Engineer: The target is a polysaccharide biosynthesis domain-containing protein from Trichinellida: MVEELSNEIEKLSEAFGNDMSIENAWAMTTYDNCQLHMDILSSCNPKYLRLSRCDDEIYNTFREQFPDLKVDVVDEFDLKTEEMKEKWRNFAEHFKDKVSDYNFGTLLRSDSDGVYDSANTFLVPKIQFLAIEIARNRENCNQKFCCS

The starting nanobody, numbered sequentially along the chain, is: EVQLVESGGGLVQPGGSLRLSCAASGFSLSDSYEIHWVRRAPGKGEELVAHIDTYDGSTYYADSVKGRFTISADISKNTAYLQMNSLRVEDTAVYYCARALIYRSGGFLWAWLSHWGQGTLVTVSS

Modelled complex:
Amino acid sequence: MVEELSNEIEKLSEAFGNDMSIENAWAMTTYDNCQLHMDILSSCNPKYLRLSRCDDEIYNTFREQFPDLKVDVVDEFDLKTEEMKEKWRNFAEHFKDKVSDYNFGTLLRSDSDGVYDSANTFLVPKIQFLAIEIARNRENCNQKFCCS
Amino acid sequence: EVQLVESGGGLVQPGGSLRLSCAASGFSLSDSYEIHWVRRAPGKGEELVAHIDTYDGSTYYADSVKGRFTISADISKNTAYLQMNSLRVEDTAVYYCARALIYRSGGFLWAWLSHWGQGTLVTVSS
Repeated sequence: MVEELSNEIEKLSEAFGNDMSIENAWAMTTYDNCQLHMDILSSCNPKYLRLSRCDDEIYNTFREQFPDLKVDVVDEFDLKTEEMKEKWRNFAEHFKDKVSDYNFGTLLRSDSDGVYDSANTFLVPKIQFLAIEIARNRENCNQKFCCS
Repeated sequence: EVQLVESGGGLVQPGGSLRLSCAASGFSLSDSYEIHWVRRAPGKGEELVAHIDTYDGSTYYADSVKGRFTISADISKNTAYLQMNSLRVEDTAVYYCARALIYRSGGFLWAWLSHWGQGTLVTVSS
């Protein structure tokens, strides 16, 4: 996992303005969060997993604004068309005072059946991660990891 | 070690009331744990009914029960409660108490149901 995510972490170095101590702290936290996420998904029913204090509002607003967006497999390039960027900007602005660090970079799996590796991972804003992963939990896209 | 034991279920007529209890052992509610009530009706999936943050007292209720059910906690008895008023036939279910673990990491809150009780049956029938 650590080596597989290094390319995505280097993309974030530009966001930190070449401050290596902040970049290193972010990288370690992000690796820990990826591992934590997989451990949680394998140990509980993801339908009851919460990722914020306002998951219900995030999910309801997400599906109101993106009724047809597939969340089981998310293509990074489909999220970054000019039309989608504007829709996501409007979505994020709704939550800017409700989700701390809403636009801070984090890692998202492309295929919800896969793990965090370099082929299945890309950088998104925190609010986008929350919307997609909450939807994955509620729409049974994370059920592969929940075993008896 | 960590255990949750539900009690207070039974048969009640529509419009009636029941109070469910969830006695916790192996941990203290004063240590910032979240307690959930989840119900499962025969032939149906699970529904989150209510939860309470035992540190700050904040609560959540499903729309199907809002205004009729009240969740609470008594730290001195290490017990959470679900007061169920104006019961309807559709409230018939096995009610489970569950403990959520809450962990903050990477700017996220991670909360999941880690420990479950055995359930208590509530039957609403005339």

Analyst: Every structure and binding outcome here is a computed prediction, not a measurement.

Engineer: The first trial is G107F, at a CDR3 glycine whose backbone hydrogen-bonds to target K126. Does it raise, lower or preserve binding?

Analyst: It lowers predicted binding, and no reliable bound arrangement emerges. The loop may need glycine's flexibility or small size here.

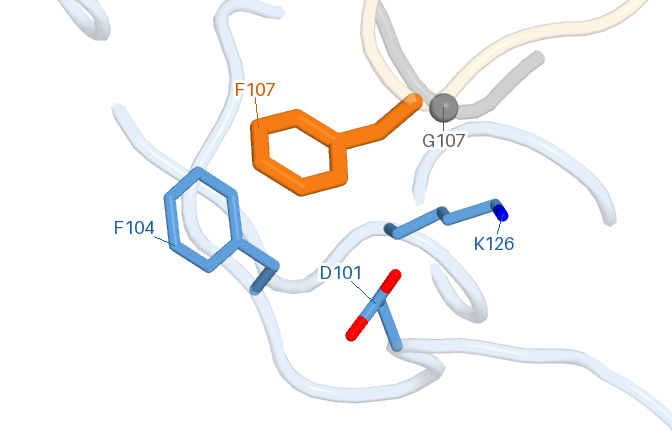
G107F near target D101, F104 and K126, with the old residue gray, the new orange and the target blue. Only one of the repeated predictions is pictured each time, with dashes for its possible hydrogen bonds; only those that persist from model to model count as bonds in the text.

Engineer: Next come R104E and L109F. Binder R104 sits near the similarly charged target R53, and L109 shares a backbone hydrogen bond with target L51. Should this variant bind worse than the parent sequence?

Analyst: No, it is predicted to bind better, and becomes the parent sequence. E104 forms a salt bridge with R53, while F109 lies along target R50, L51, S52 and R53, though some contacts elsewhere fade. Relieved repulsion and broader packing could each contribute.

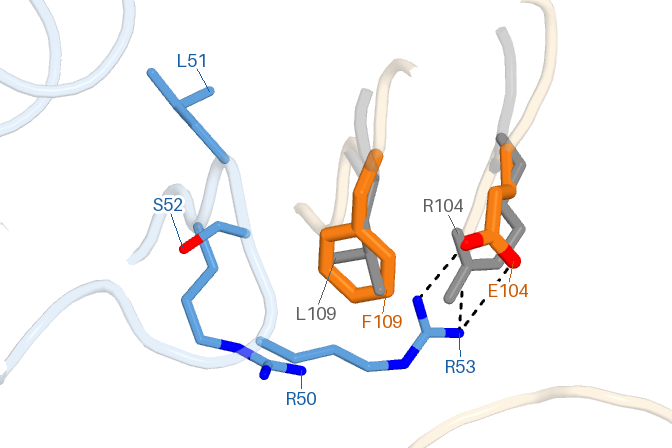
L109F and R104E beside target R50, L51, S52 and R53.

Engineer: Binder S105 and G106 graze target N33 and T29 respectively, and F109 covers that R50 to R53 loop. After S105L, G106Q and F109I, does the binder attach better?

Analyst: No, it is expected to attach less well. L105 and Q106 gain contacts around target T29, but I109 keeps only R53 packing alongside a backbone bond to target L51, and E104 loses its salt bridge. Those losses may outweigh the gains.

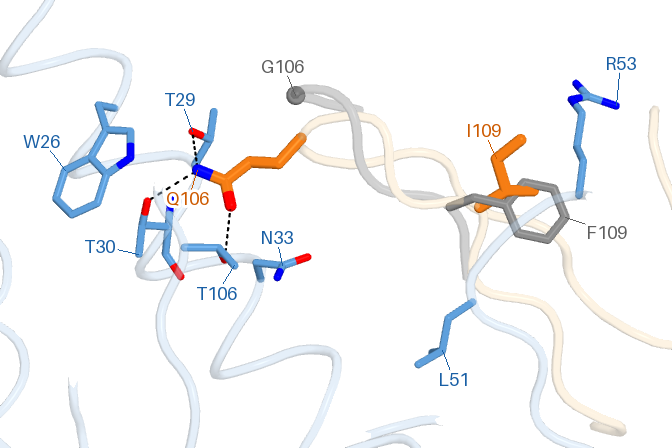
F109I and G106Q with target T29, T30, L51, R53 and T106.

Engineer: Binder A111 touches target R50 and bonds to its backbone, while W112 rests against target I40 and C44. With A111G and W112Y, would binding get stronger?

Analyst: No, predicted binding weakens. Y112 reaches the same residues, and G111 keeps the backbone bond but loses the packing. A looser backbone or the smaller ring could be responsible.

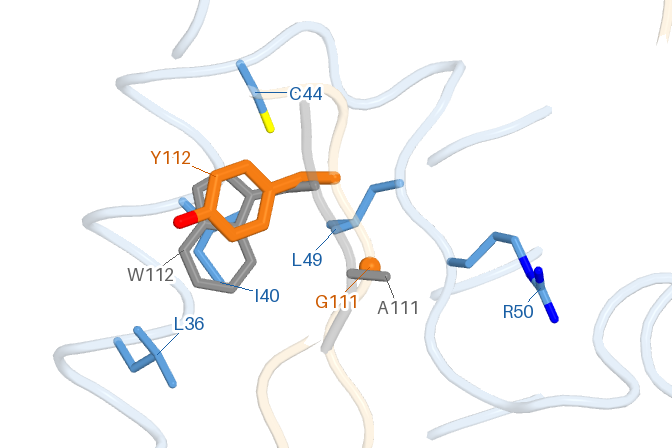
W112Y and A111G near target I40, C44 and R50.

Engineer: Consider H51R, G106S and W110L. Binder H51 and G106 skim target R50 and T29; W110 hydrogen-bonds to target N33 and nestles among L36, H37, I40 and L51. Would skipping this variant mean missing a better binder?

Analyst: No, it is predicted to bind about the same, so the parent sequence stays. L110 touches just target L36 and L49, R51 brings positive charge against R50, and S106 changes little. A new contact between binder Y60 and target D56 may compensate.

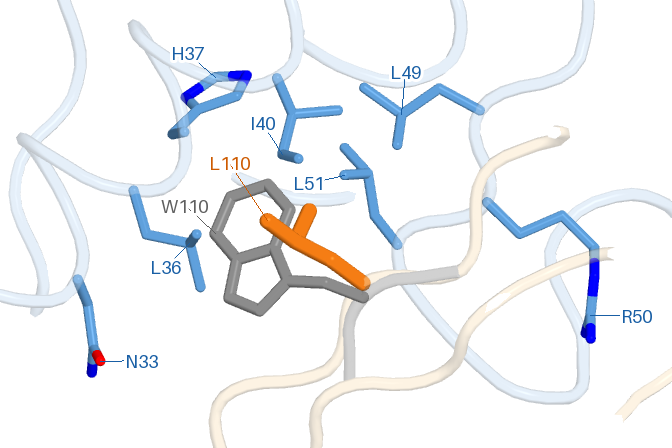
W110L among target N33, L36, H37, I40, L49 and L51.

Engineer: What does A111Y alone do to binding, replacing the alanine that lies against target R50?

Analyst: It lowers predicted binding. Tyrosine keeps both the backbone bond and the packing, so the contacts don't explain the decline. Its bulk may be awkward here.

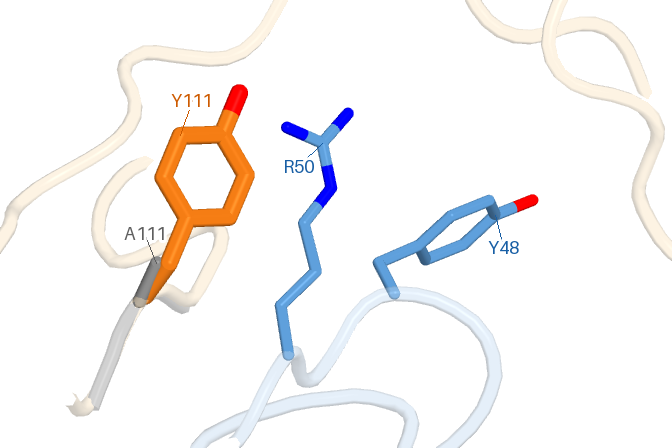
A111Y beside target Y48 and R50.

Engineer: Binder F108 contacts target N33, T106, K126 and F129. Should F108M bind worse than the parent sequence?

Analyst: No, computed binding is about the same, and F108 stays. Methionine loses T106 but reaches the others, suggesting that a flexible hydrophobic chain can stand in for the ring.

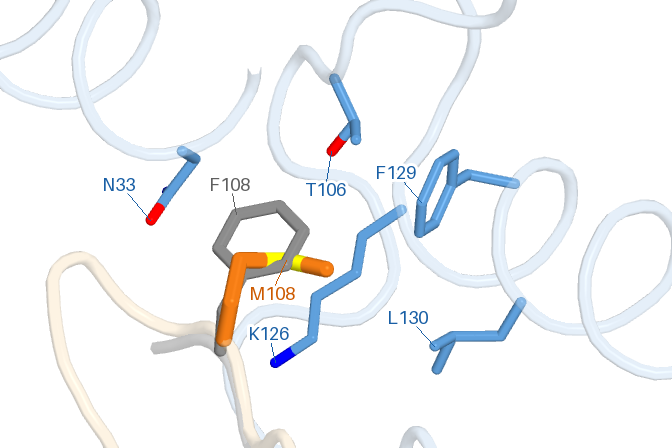
F108M with target N33, T106, K126 and F129.

Engineer: Binder E34 and E104 form salt bridges with target R50 and R53, and W112 meets target I40 and C44. After E34Q, E104W and W112M, does the binder attach better?

Analyst: No, it is predicted to attach far less well, with no dependable placement on the target. Removing both acidic partners of the arginines is a plausible cause, but the swaps' effects can't be separated.

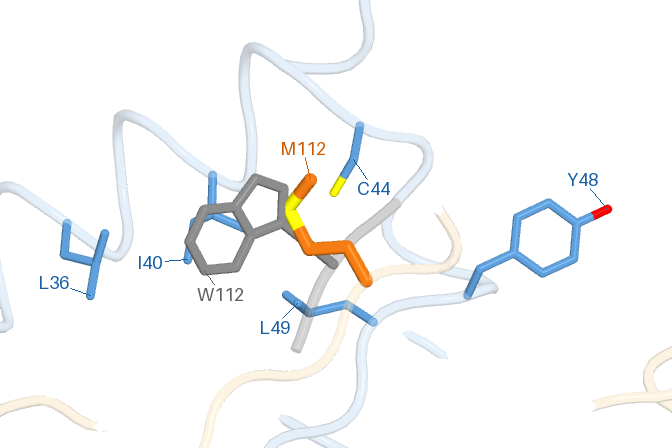
W112M near target L36, I40, C44, Y48 and L49.

Engineer: Binder E104 pairs with target R53, A111 with R50, and L113 leans on target Y48. Would E104Q, A111L and L113I strengthen binding?

Analyst: Yes, modelled binding strengthens, and this becomes the parent sequence. Q104 hydrogen-bonds to R53, while L111 and I113 keep their predecessors' contacts. The salt bridge at 104 appears dispensable, though the contacts don't reveal what drives the gain.

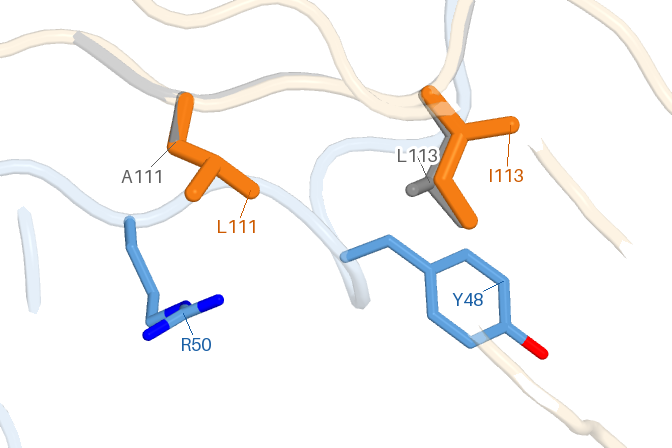
A111L and L113I beside target Y48 and R50.

Engineer: A100D changes a binder residue with no consistent target contact. Would leaving it out cost us a better binder?

Analyst: No, predicted binding falls sharply, and the complex has no trustworthy arrangement. A charge at the base of CDR3 may disturb the loop's shape.

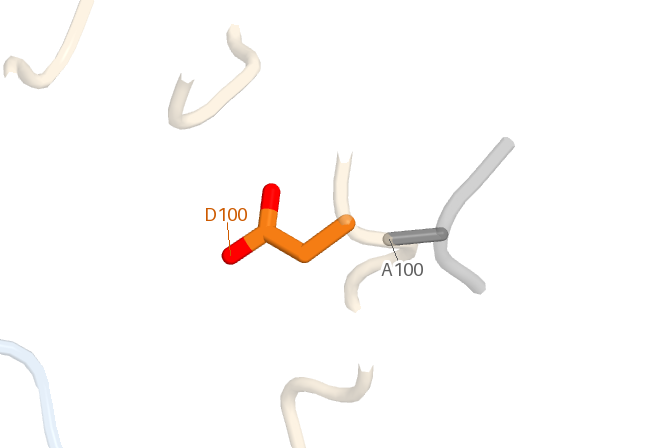
A100D, with no target residue close enough to draw.

Engineer: Binder Y103 touches target L36, G106 brushes target T29, and F108 meets target N33 and T106. Do Y103M, G106L and F108Y raise, lower or preserve binding?

Analyst: They lower it in the prediction. M103 and L106 keep similar contacts, and Y108 touches T29 and N33 while hydrogen-bonding to T106. Nothing there clearly explains the loss.

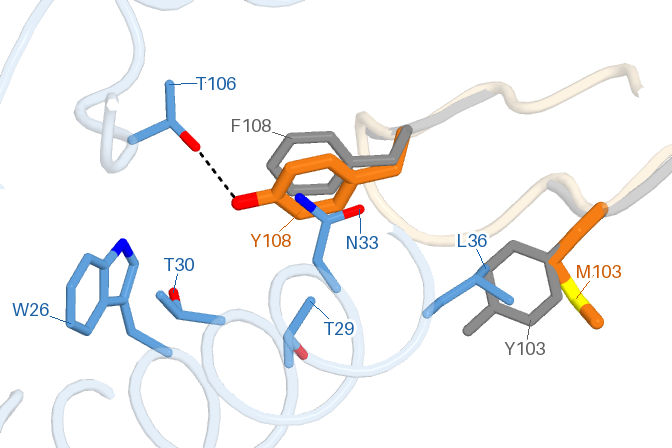
F108Y and Y103M near target T29, N33, L36 and T106.

Engineer: L111A restores alanine where leucine presses against target R50 and bonds to its backbone. Should it bind worse than the parent sequence?

Analyst: No, it is expected to bind better, and is carried forward. The backbone bond survives, and binder Y60 gains a hydrogen bond to target D56. Bulk at 111 seems unhelpful, so the earlier gain probably comes from Q104, I113 or both.

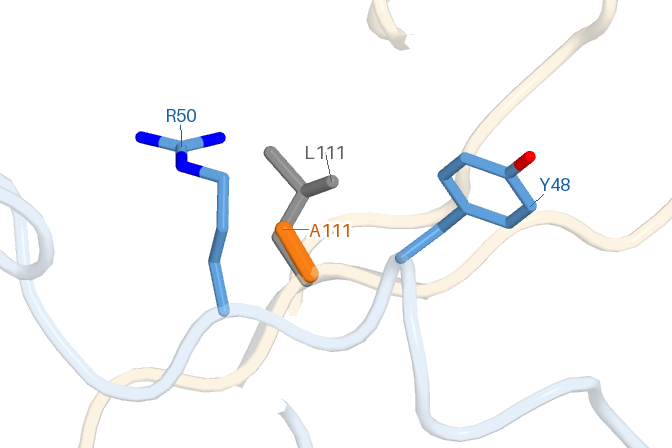
L111A beside target Y48 and R50.

Engineer: Now H51R, G106S and W110L come on this parent sequence. Binder H51 and G106 still skim target R50 and T29; W110 bonds to target N33 and contacts L36, H37, I40, L49, L51 and F129. Does the binder attach better?

Analyst: No, predicted attachment is far worse. L110 retains only L36, R51 crowds the positive R50, and S106 still grazes T29. Tryptophan is more extensively engaged in this parent sequence, which may explain why the same swaps now cost so much.

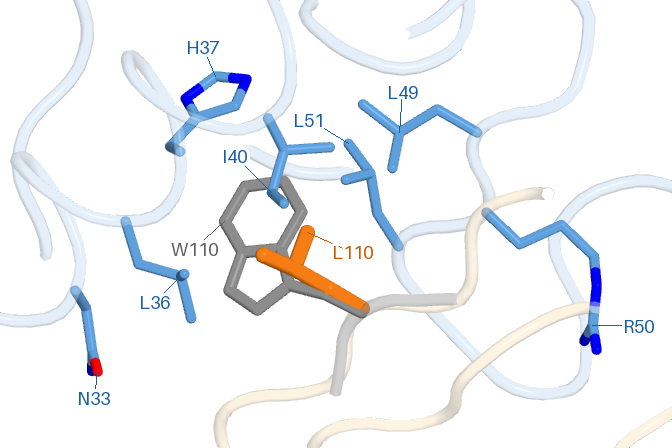
W110L with target N33, L36, H37, I40, L49 and L51.

Engineer: W110M and A111G replace that same tryptophan and the alanine bonded to target R50's backbone. Would binding get stronger?

Analyst: No, computed binding weakens greatly. M110 keeps much of the packing but loses target N33 and F129, while G111 retains the backbone bond. Losing the indole and loosening the loop may both hurt.

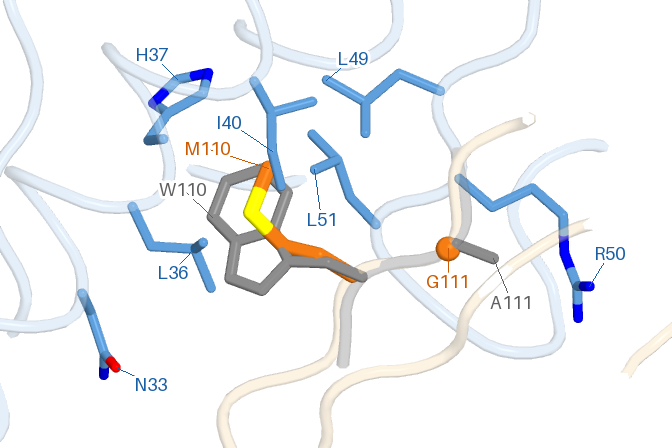
W110M and A111G among target N33, L36, I40 and R50.

Engineer: Take H51R, W110M and I113L, where histidine grazes target R50, tryptophan fills the patch around target L36, and isoleucine meets target Y48. Would omitting this variant mean missing a better binder?

Analyst: No, predicted binding declines. R51 faces R50's like charge, M110 again lacks the bond to target N33, and L113 still touches Y48. New contacts from binder Y103 and F108 apparently don't compensate.

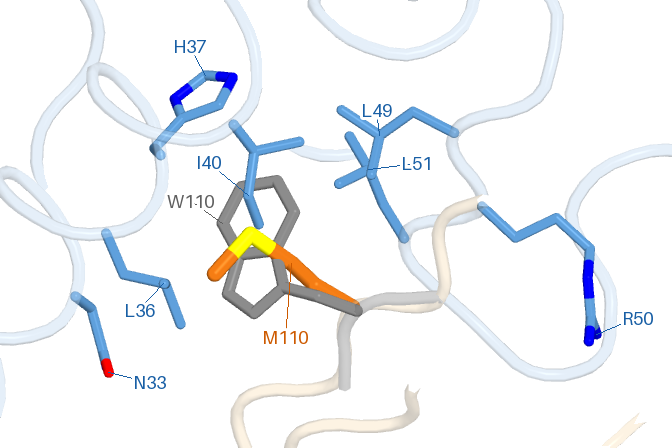
W110M near target N33, L36, H37, I40, L49 and L51.

Engineer: Which design ranks highest overall?

Analyst: The one carrying R104Q, L109F and L113I, predicted to bind far better than the start, with moderate confidence in its interface: EVQLVESGGGLVQPGGSLRLSCAASGFSLSDSYEIHWVRRAPGKGEELVAHIDTYDGSTYYADSVKGRFTISADISKNTAYLQMNSLRVEDTAVYYCARALIYQSGGFFWAWISHWGQGTLVTVSS

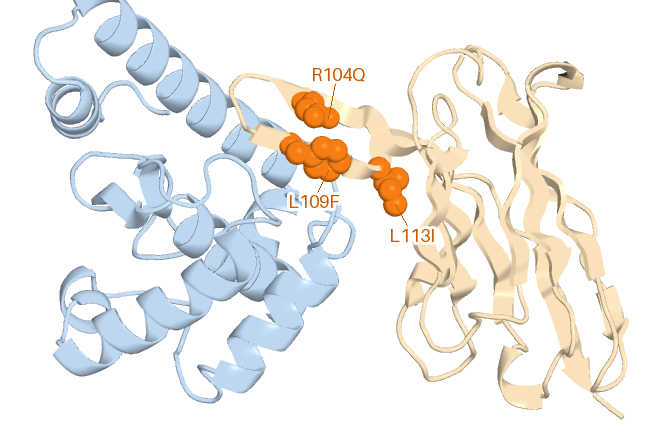
The final complex, with the target pale blue, the binder pale orange and side chains differing from the start as orange spheres.

Engineer: What does this target want from a binder?

Analyst: The predictions favor an aromatic CDR3: W110 against the target helix bearing N33, L36, H37 and I40, flanked by Y103 and W112, with F109 along the target's R50 to R53 loop. Much of that evidence comes from combined swaps. Binder position 108 accepts phenylalanine or methionine, and binder V38, I113 and W116 give target Y48 hydrophobic company.

The target's arginines suit acidic or neutral polar partners, binder E34 for R50 and Q104 for R53, while binder E46 and Y60 add hydrogen bonds. Small residues are favored at binder G107, A100 and A111. The predictions argue against bulk at 107 or 111, aspartate at 100, a smaller side chain at 110, and positive charge facing those arginines.